# Side-chain replacements in a minibinder against tRNA-specific adenosine deaminase

The starting design is a helical minibinder of 94 residues, modelled with its second and third helices lying against bacterial tRNA-specific adenosine deaminase. Both the structures and the binding outcomes drawn from them are computed, not measured.

Target sequence: MTQDELYMKEAIKEAKKAEEKGEVPIGAVLVINGEIIARAHNLRETEQRSIAHAEMLVIDEACKALGTWRLEGATLYVTLEPCPMCAGAVVLSRVEKVVFGAFDPKGGCSGTLMNLLQEERFNHQAEVVSGVLEEECGGMLSAFFRELRKKKKAARKNLSE

Starting design: QNAEELLRMLSRRERILIRLLRILQNDPDASPDFIEHVEEALDDVREYKRFARIHPNDPHALYQIRWFLRDLDEYIANYTEKIEDLFARQAARQ

The two are predicted to dock like this:
């Protein structure tokens, strides 16, 4: 198991905490010098905040822990491809490397719809590594949405009886 | 399966969903919820076709497309009797 896979396993543990709360199972950890500085998971529904993505929360916690807005030397591990908001936060916080699990066909901006992490016109670029433990990351998302569809179907059937 | 094969598989499901949606939209007894679910599935197929074209040689992306197709086929299978009945009623009206 590679070092990137070991840290992605930690991000997956965070994603499972989100799932237990009924959140979309997305988790993140931020690593500097072989040490996890912060960890977080999706809390958008729990906190009713559109910006409460795993990446945003983990970057914010890391900045607080280090007392700086600069996360130079940091690697972000996240179970799903960063959206445009979170990719921007990576750039603005100077995160050096992003490792993600599953691609996001709907809103991914770290290689799918756009690649904001490698936009040369910005004053910072982050290295991007995709597909680390993608089966676990993608499978967890697929299982979550499958169960959500079952709940919606059951709820509608009960109302129409 | 390579990207070309996966695109053909996605296109076959797209055609099924388009035909189903057309039948449902012309059926006054069709459930609005069922129409919505078919519309969402069709949108998802189109997004995955775009995704396959963006990452045609990325094995991780191709893996995700195969997972999506598996989930889609389970969805279709759960409604197979209803879908087959709707197609049979359409053929009888011709």
């Amino acid at each position: 198991m590679t070092q990137d896979e070991l840290y992605m396993k930690e991000a997956i543990k965070e994603a499972k905490k989100a799932e237990e709360k009924g959140e979309v199972p997305i988790g993140a950890v931020l690593v500097i010098n072989g040490e996890i500085i912060a960890r977080a998971h999706n809390l958008r529904e729990t906190e009713q905040r559109s910006i409460a993505h795993a990446e945003m929360l983990v970057i914010d916690e890391a900045c607080k822990a280090l007392g700086t807005w600069r996360l130079e030397g940091a690697t972000l591990y996240v179970t799903l491809e960063p959206c445009p908001m979170c990719a921007g936060a990576v750039v603005l916080s100077r995160v050096e490397k992003v490792v993600f699990g599953a691609f996001d066909p709907k809103g991914g901006c770290s290689g799918t719809l756009m690649n904001l992490l490698q936009e040369e016109r910005f004053n910072h670029q982050a290295e991007v590594v995709s597909g680390v433990l993608e089966e676990e990351c993608g499978g967890m998302l697929s299982a979550f949405f499958r169960e959500l569809r079952k709940k919606k179907k059951a709820a509608r059937k009960n109302l129409s009886e | 399966q390579n990207a070309e094969e996966l695109l053909r598989m996605l296109s076959r499901r797209e055609r099924i969903l388009i035909r189903l949606l057309r039948i449902l939209q012309n059926d006054p007894d069709a459930s609005p919820d069922f129409i919505e679910h078919v519309e969402e599935a069709l949108d998802d197929v189109r997004e995955y076709k775009r995704f396959a074209r963006i990452h045609p040689n990325d094995p991780h992306a191709l893996y995700q497309i195969r997972w999506f197709l598996r989930d889609l086929d389970e969805y279709i299978a759960n409604y197979t009797e209803k879908i087959e009945d709707l197609f049979a009623r359409q053929a009888a009206r011709q």

At one end of the interface, binder residues Tyr48, Phe51, Ile54, His55 and Gln64 gather around target loop residues Phe103, Pro105 and Thr112, while the binder's Asp44 and Glu47 pair with target Lys106. Helix 3 runs past the target's Glu134, Glu135, Ser142 and Arg146. At the other end, binder Asp33 and His37 meet target Arg156. This design is the first lead, and each variant is built on, and compared with, the current lead.

## Helix 3 opposite the target's Glu134

With W67R, the modelled interaction gets stronger. The binder's Trp67, on helix 3, has no consistent partner, whereas arginine forms a salt bridge with target Glu134 and lies against Gly138 and Gly139. Glycines leave a helix surface open, so a long, flexible side chain can probably settle there while reaching the acid. Binder His60 gives up its hydrogen bond to the same glutamate, apparently an affordable trade. This design becomes the current lead.

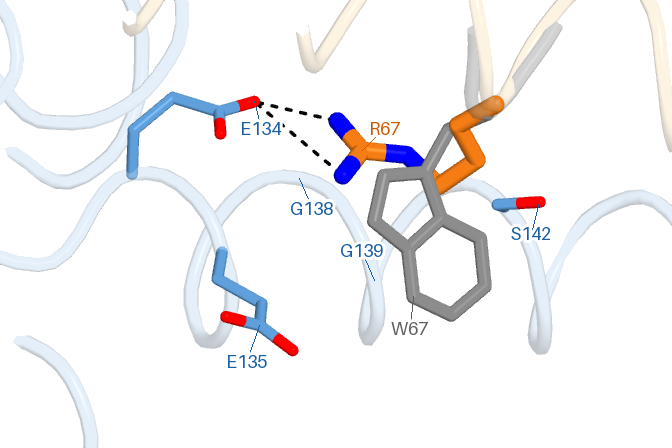
W67R, with the old side chain in gray, the new one in orange, and target Glu134, Glu135, Gly138, Gly139 and Ser142 in blue. Dashes in these pictures mark polar contacts in a single prediction; some don't hold up in repeat predictions, and the text doesn't count them.

## The target loop from Phe103 to Leu113

R50H makes the predicted interaction far weaker, so arginine stays. From helix 2, Arg50 donates a hydrogen bond to the backbone of target Pro105 and rests against Leu113. Histidine is shorter and usually neutral, so it may be unable to do either. The variant cannot be placed reliably on the target, however, which leaves the cause open.

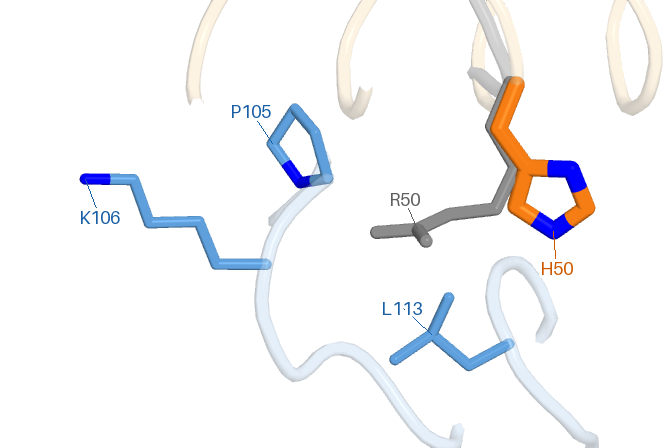
R50H beside target Pro105, Lys106 and Leu113.

The F51M design is much weaker in the model and is set aside. The binder's Phe51, also on helix 2, nestles among target Phe103, Pro105 and Thr112, while the methionine version has no dependable docking arrangement. Both side chains are hydrophobic, which suggests that this spot needs the broad, rigid face of a ring.

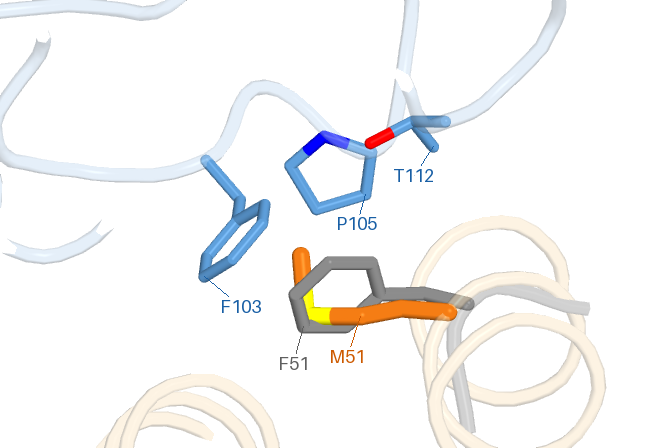
F51M laid onto the earlier design's pose, with target Phe103, Pro105 and Thr112.

Modelled binding falls sharply with Q64L, and the lead keeps glutamine. Gln64 reaches from helix 3 to touch target Phe103 and hydrogen-bond to its backbone. Leucine has similar bulk but no polar group, so it would probably leave that backbone without a partner. The prediction is too uncertain to show where leucine ends up.

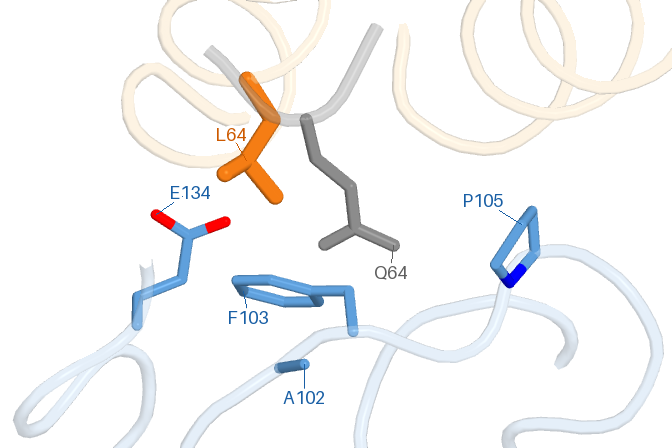
Q64L with target Ala102, Phe103, Pro105 and Glu134.

H55K weakens the computed interaction greatly and is not kept. His55, in the loop joining binder helices 2 and 3, leans on target Phe103 and hydrogen-bonds to Thr112. No trustworthy complex emerges with lysine. A flexible, charged chain is plausibly a poor substitute for a compact ring beside the target's phenylalanine.

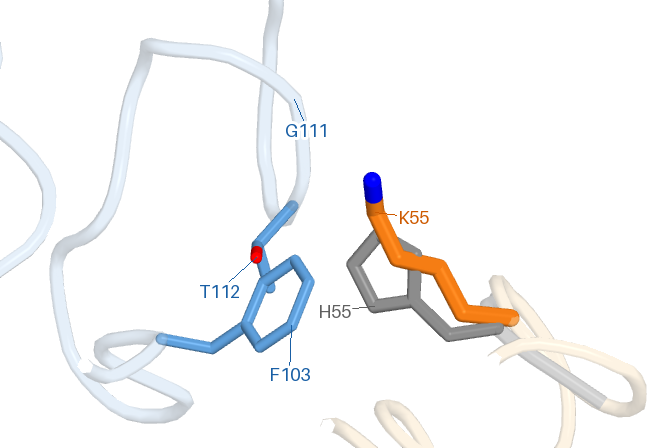
H55K superimposed on the earlier design's pose, with target Phe103, Gly111 and Thr112.

E47A strengthens the modelled interaction and joins W67R in the current lead. Glu47, on helix 2, lies along target Lys106 and forms a salt bridge with it, while alanine only grazes Pro105 and Lys106. Binder Arg50 also loses its contacts with target Pro105 and Leu113, so losing those is unlikely to be the whole story of R50H. The contacts do not explain this gain, though a small side chain may let the target loop sit more comfortably.

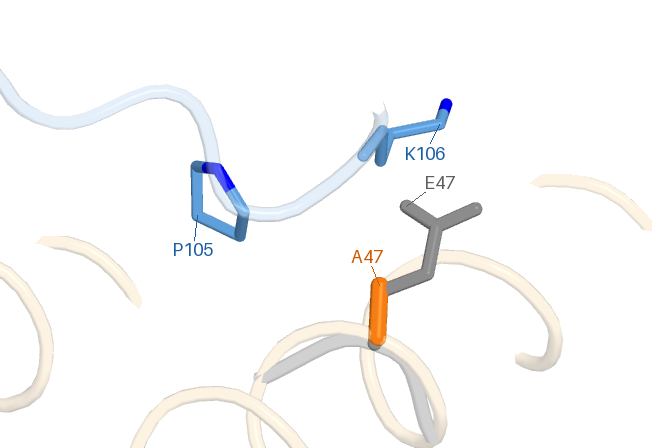
E47A next to target Pro105 and Lys106.

## The two ends of the interface

After K82E, the predicted interaction is stronger, and the replacement is carried forward. Lys82 on helix 3 holds a positive charge near target Arg156. Glutamate finds no lasting partner in this design, so relief of repulsion is the likeliest reason. A backbone hydrogen bond also appears between binder Asn78 and target Lys153.

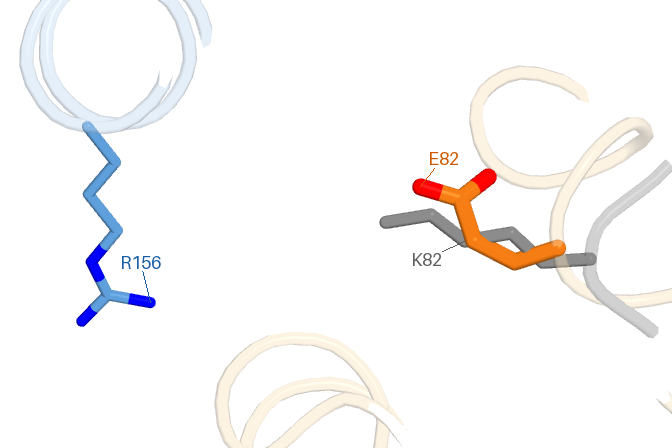
K82E and target Arg156.

Q64F leaves the modelled interaction far weaker, and the current lead stands. Phenylalanine cannot supply the hydrogen bond that binder Gln64 makes to the backbone of target Phe103, and the model settles on no reliable placement. With both an aliphatic and an aromatic replacement faring badly, the polar amide seems to be what this position needs.

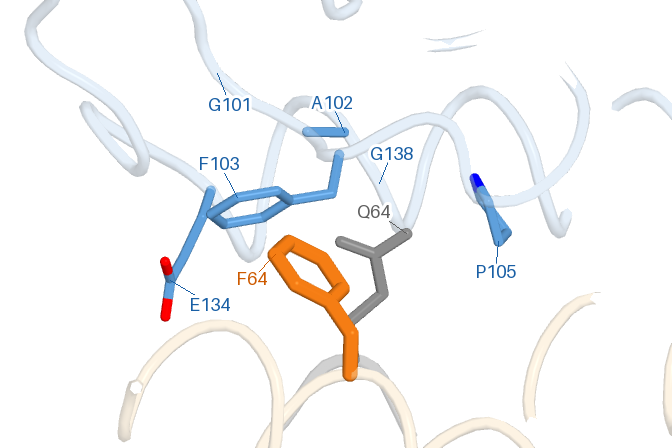
Q64F among target residues including Ala102, Phe103, Pro105 and Glu134.

Predicted binding is essentially unchanged by E36Q, which is not adopted. Neither glutamate nor glutamine at this helix 2 position keeps in contact with the target, so the charge appears to matter little.

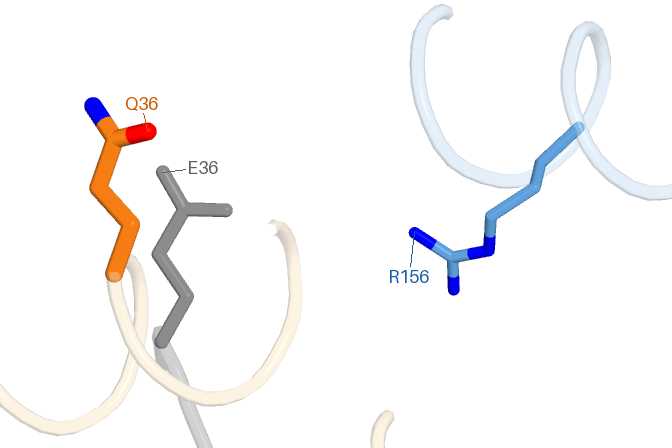
E36Q shown with target Arg156.

The double replacement H55V/D71N gives a much weaker modelled interaction, and neither change is kept. Binder Val55 merely brushes target Gly111, giving up histidine's contacts with Phe103 and Thr112. On helix 3, Asn71 preserves aspartate's hydrogen bond to target Ser142 but loses the salt bridge to Arg146.

Other contacts shift too. Binder His37 meets target Arg149, binder Gln64 takes over from His60 against target Glu134, and binder Asn78 loses its bond to target Lys153. Either replacement could account for the drop, and this design cannot separate them.

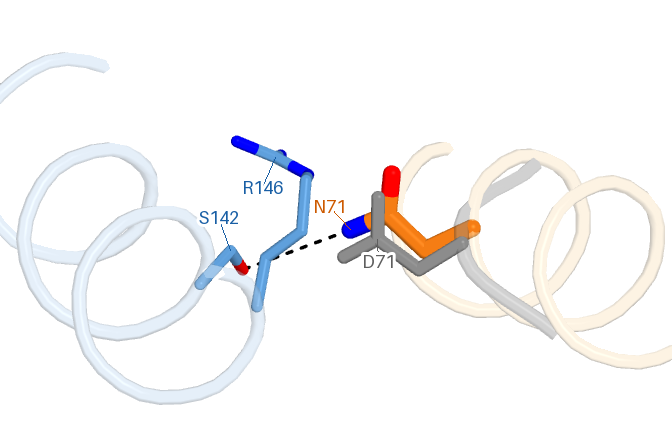
The D71N replacement of H55V/D71N, with target Ser142 and Arg146.

## The target helix around Lys153 and Arg156

With D33T, the computed interaction holds about level, so the lead retains aspartate. On helix 2, threonine still touches target Arg156 but cannot form Asp33's salt bridge with it. A new bridge between binder Glu82 and target Lys153 may make up the difference.

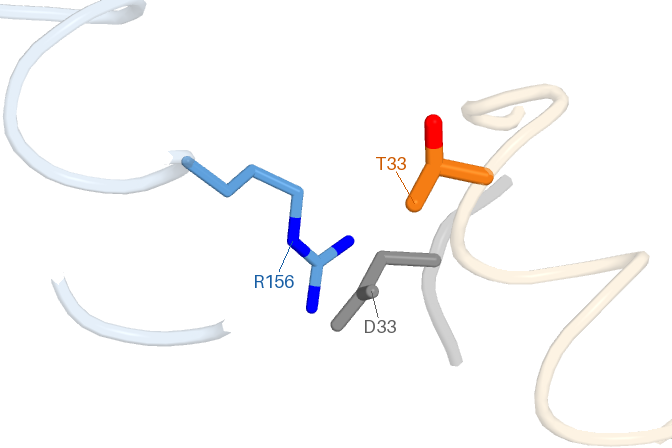
D33T beside target Arg156.

F34L/N78D makes the modelled interaction stronger, and both replacements enter the current lead. On helix 2, Leu34 reaches target Arg156, where Phe34 has no regular contact. On helix 3, Asp78 trades asparagine's backbone hydrogen bond to target Lys153 for close contact and a salt bridge with that lysine.

Binder Glu81 now pairs with the same lysine, while binder His37 and Ala47 settle against target Lys152 and Pro105, respectively. An extra acid should suit this basic stretch, but the gain can only be assigned to the pair.

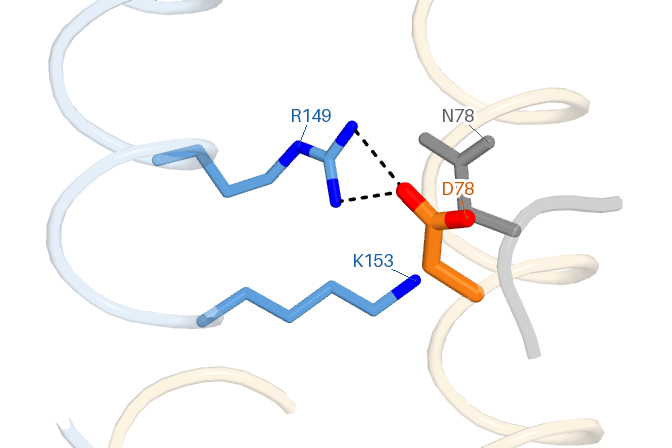
The N78D replacement of F34L/N78D, with target Arg149 and Lys153.

## Along helix 2 and the ends of helix 3

The modelled interaction gets far weaker with D44Y, so aspartate remains. In the middle of helix 2, Asp44 forms a salt bridge with target Lys106. Tyrosine exchanges this for contact with the target's Lys106, Leu141 and Phe144. Binder His37 and Glu40 also pick up target Leu148 and Phe144, and binder His60 regains its hydrogen bond to target Glu134.

Meanwhile, binder Asp33 and Leu34 lose their hold on target Arg156. The bulky ring may shift helix 2, with the added nonpolar contact failing to repay the lost charge pairs.

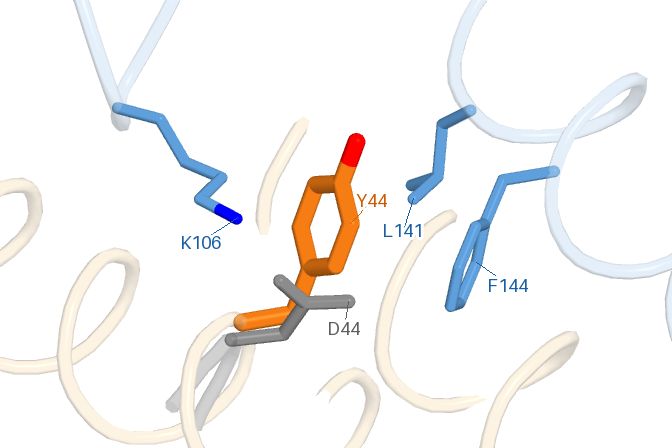
D44Y with target Lys106, Leu141 and Phe144.

R89N makes no appreciable difference to predicted binding and is left out. Near the end of helix 3, Arg89 only skims target Ser160, and asparagine has no persistent contact. The position seems to lie beyond the working interface.

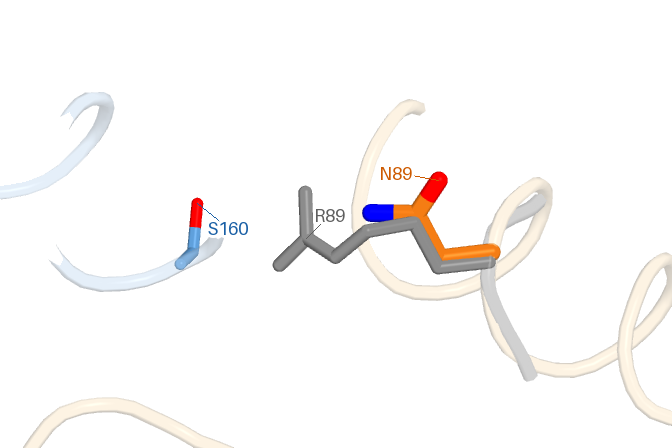
R89N near target Ser160.

E82K, which restores the starting residue, weakens the modelled interaction. In the current lead, binder Glu82 rests against target Lys153 and forms a salt bridge with Arg156. Lysine puts a like charge beside that arginine again. Binder Leu34 and His37 both lose contact with it, and His37 also leaves target Lys152. Glutamate stays, and the agreement with K82E supports a preference based on charge.

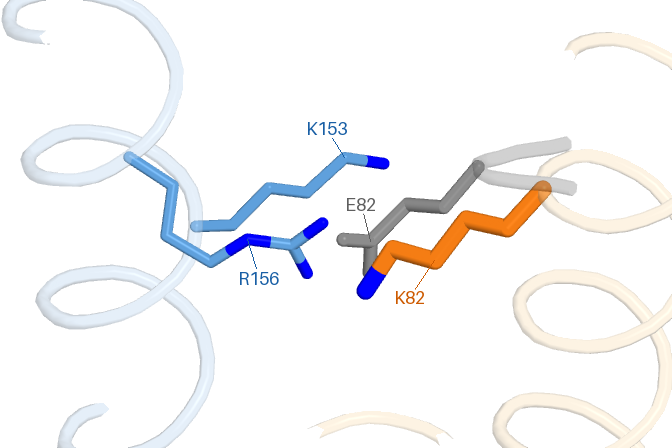
E82K with target Lys153 and Arg156.

For A47R, the computed interaction is far weaker, and alanine is retained. Binder Ala47 now fits against target Pro105 and Lys106. Arginine keeps only the lysine contact and brings a positive charge close to it, which a new salt bridge between binder Glu74 and target Arg149 evidently does not offset. Since alanine outperforms long side chains of either charge, size probably matters here, with repulsion adding to arginine's cost.

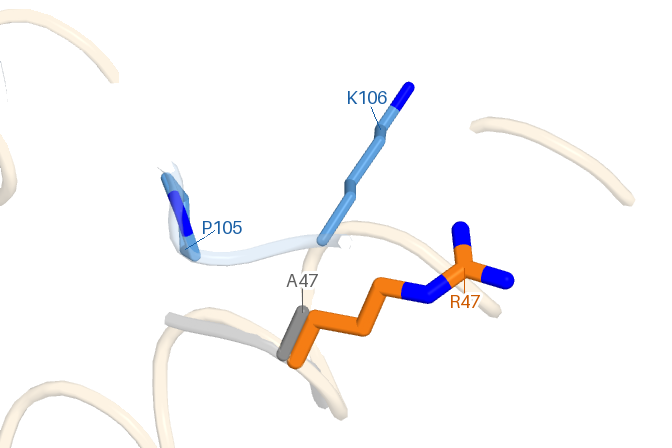
A47R beside target Pro105 and Lys106.

The H55F design is about as strong as the current lead in the model, so histidine stays. Binder Phe55 lies against target Phe103, Gly111 and Thr112 without histidine's hydrogen bond to Thr112, and binder Asp58 loses contact with Phe103. That hydrogen bond therefore looks replaceable. A flat ring may be the real requirement, which fits the poor results with lysine and, less conclusively, valine.

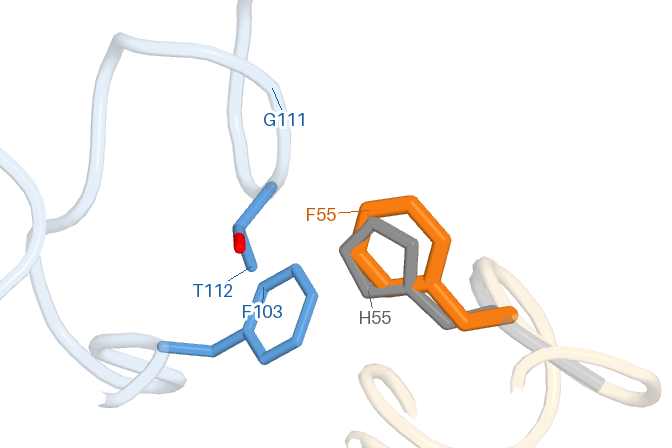
H55F with target Phe103, Gly111 and Thr112.

H37E yields a stronger modelled interaction and is taken into the lead. On helix 2, His37 touches target Lys152 and hydrogen-bonds to Arg156. Glutamate instead lies along target Arg149 and forms salt bridges with both Arg149 and Arg156. A full negative charge probably suits the space between these arginines better than a mostly neutral ring.

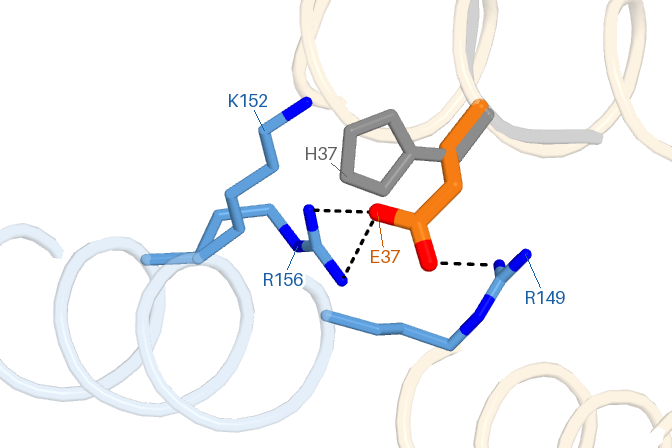
H37E with target Arg149, Lys152 and Arg156.

## The interface as a whole

The best design carries F34L/H37E/E47A/W67R/N78D/K82E. Its modelled interaction is far stronger than that of the start, and its interface is predicted with confidence.

Final design: QNAEELLRMLSRRERILIRLLRILQNDPDASPDLIEEVEEALDDVRAYKRFARIHPNDPHALYQIRRFLRDLDEYIADYTEEIEDLFARQAARQ

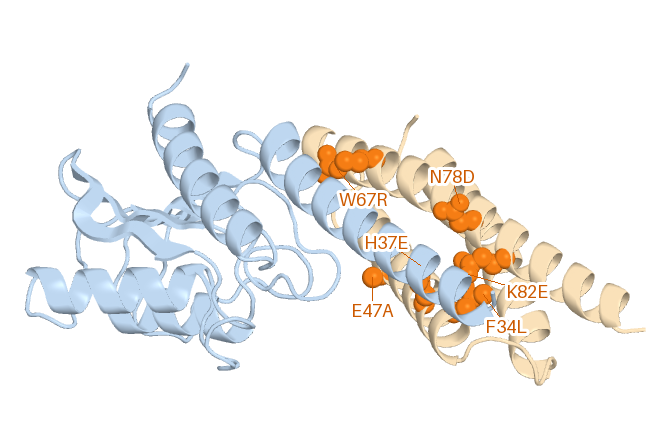
The whole final complex, with the target in pale blue, the binder in pale orange, and side chains that differ from the start as orange spheres.

Against the target loop around Phe103, the predictions favor a close fit of shape. On the binder, that means phenylalanine at 51, a ring such as histidine or phenylalanine at 55, and glutamine at 64 to bond with the target backbone. Near target Lys106, they favor a small residue at binder position 47 and aspartate at 44. Arginine is preferred to histidine at 50, for reasons that remain unclear.

Along the target's helical surface, they favor complementary charge. Binder Arg67 suits target Glu134, while the target's basic run of Arg146, Arg149, Lys153 and Arg156 calls for acids. The evidence is most direct for binder Glu37 and Glu82, since Asp71 and Asp78 are tested only alongside other replacements. Binder positions 33, 36 and 89 tolerate the changes tried.

The predictions argue against positive charge at binder positions 47 and 82, a bulky ring at 44, hydrophobic side chains at 64, and flexible chains in place of the rings at 51 and 55.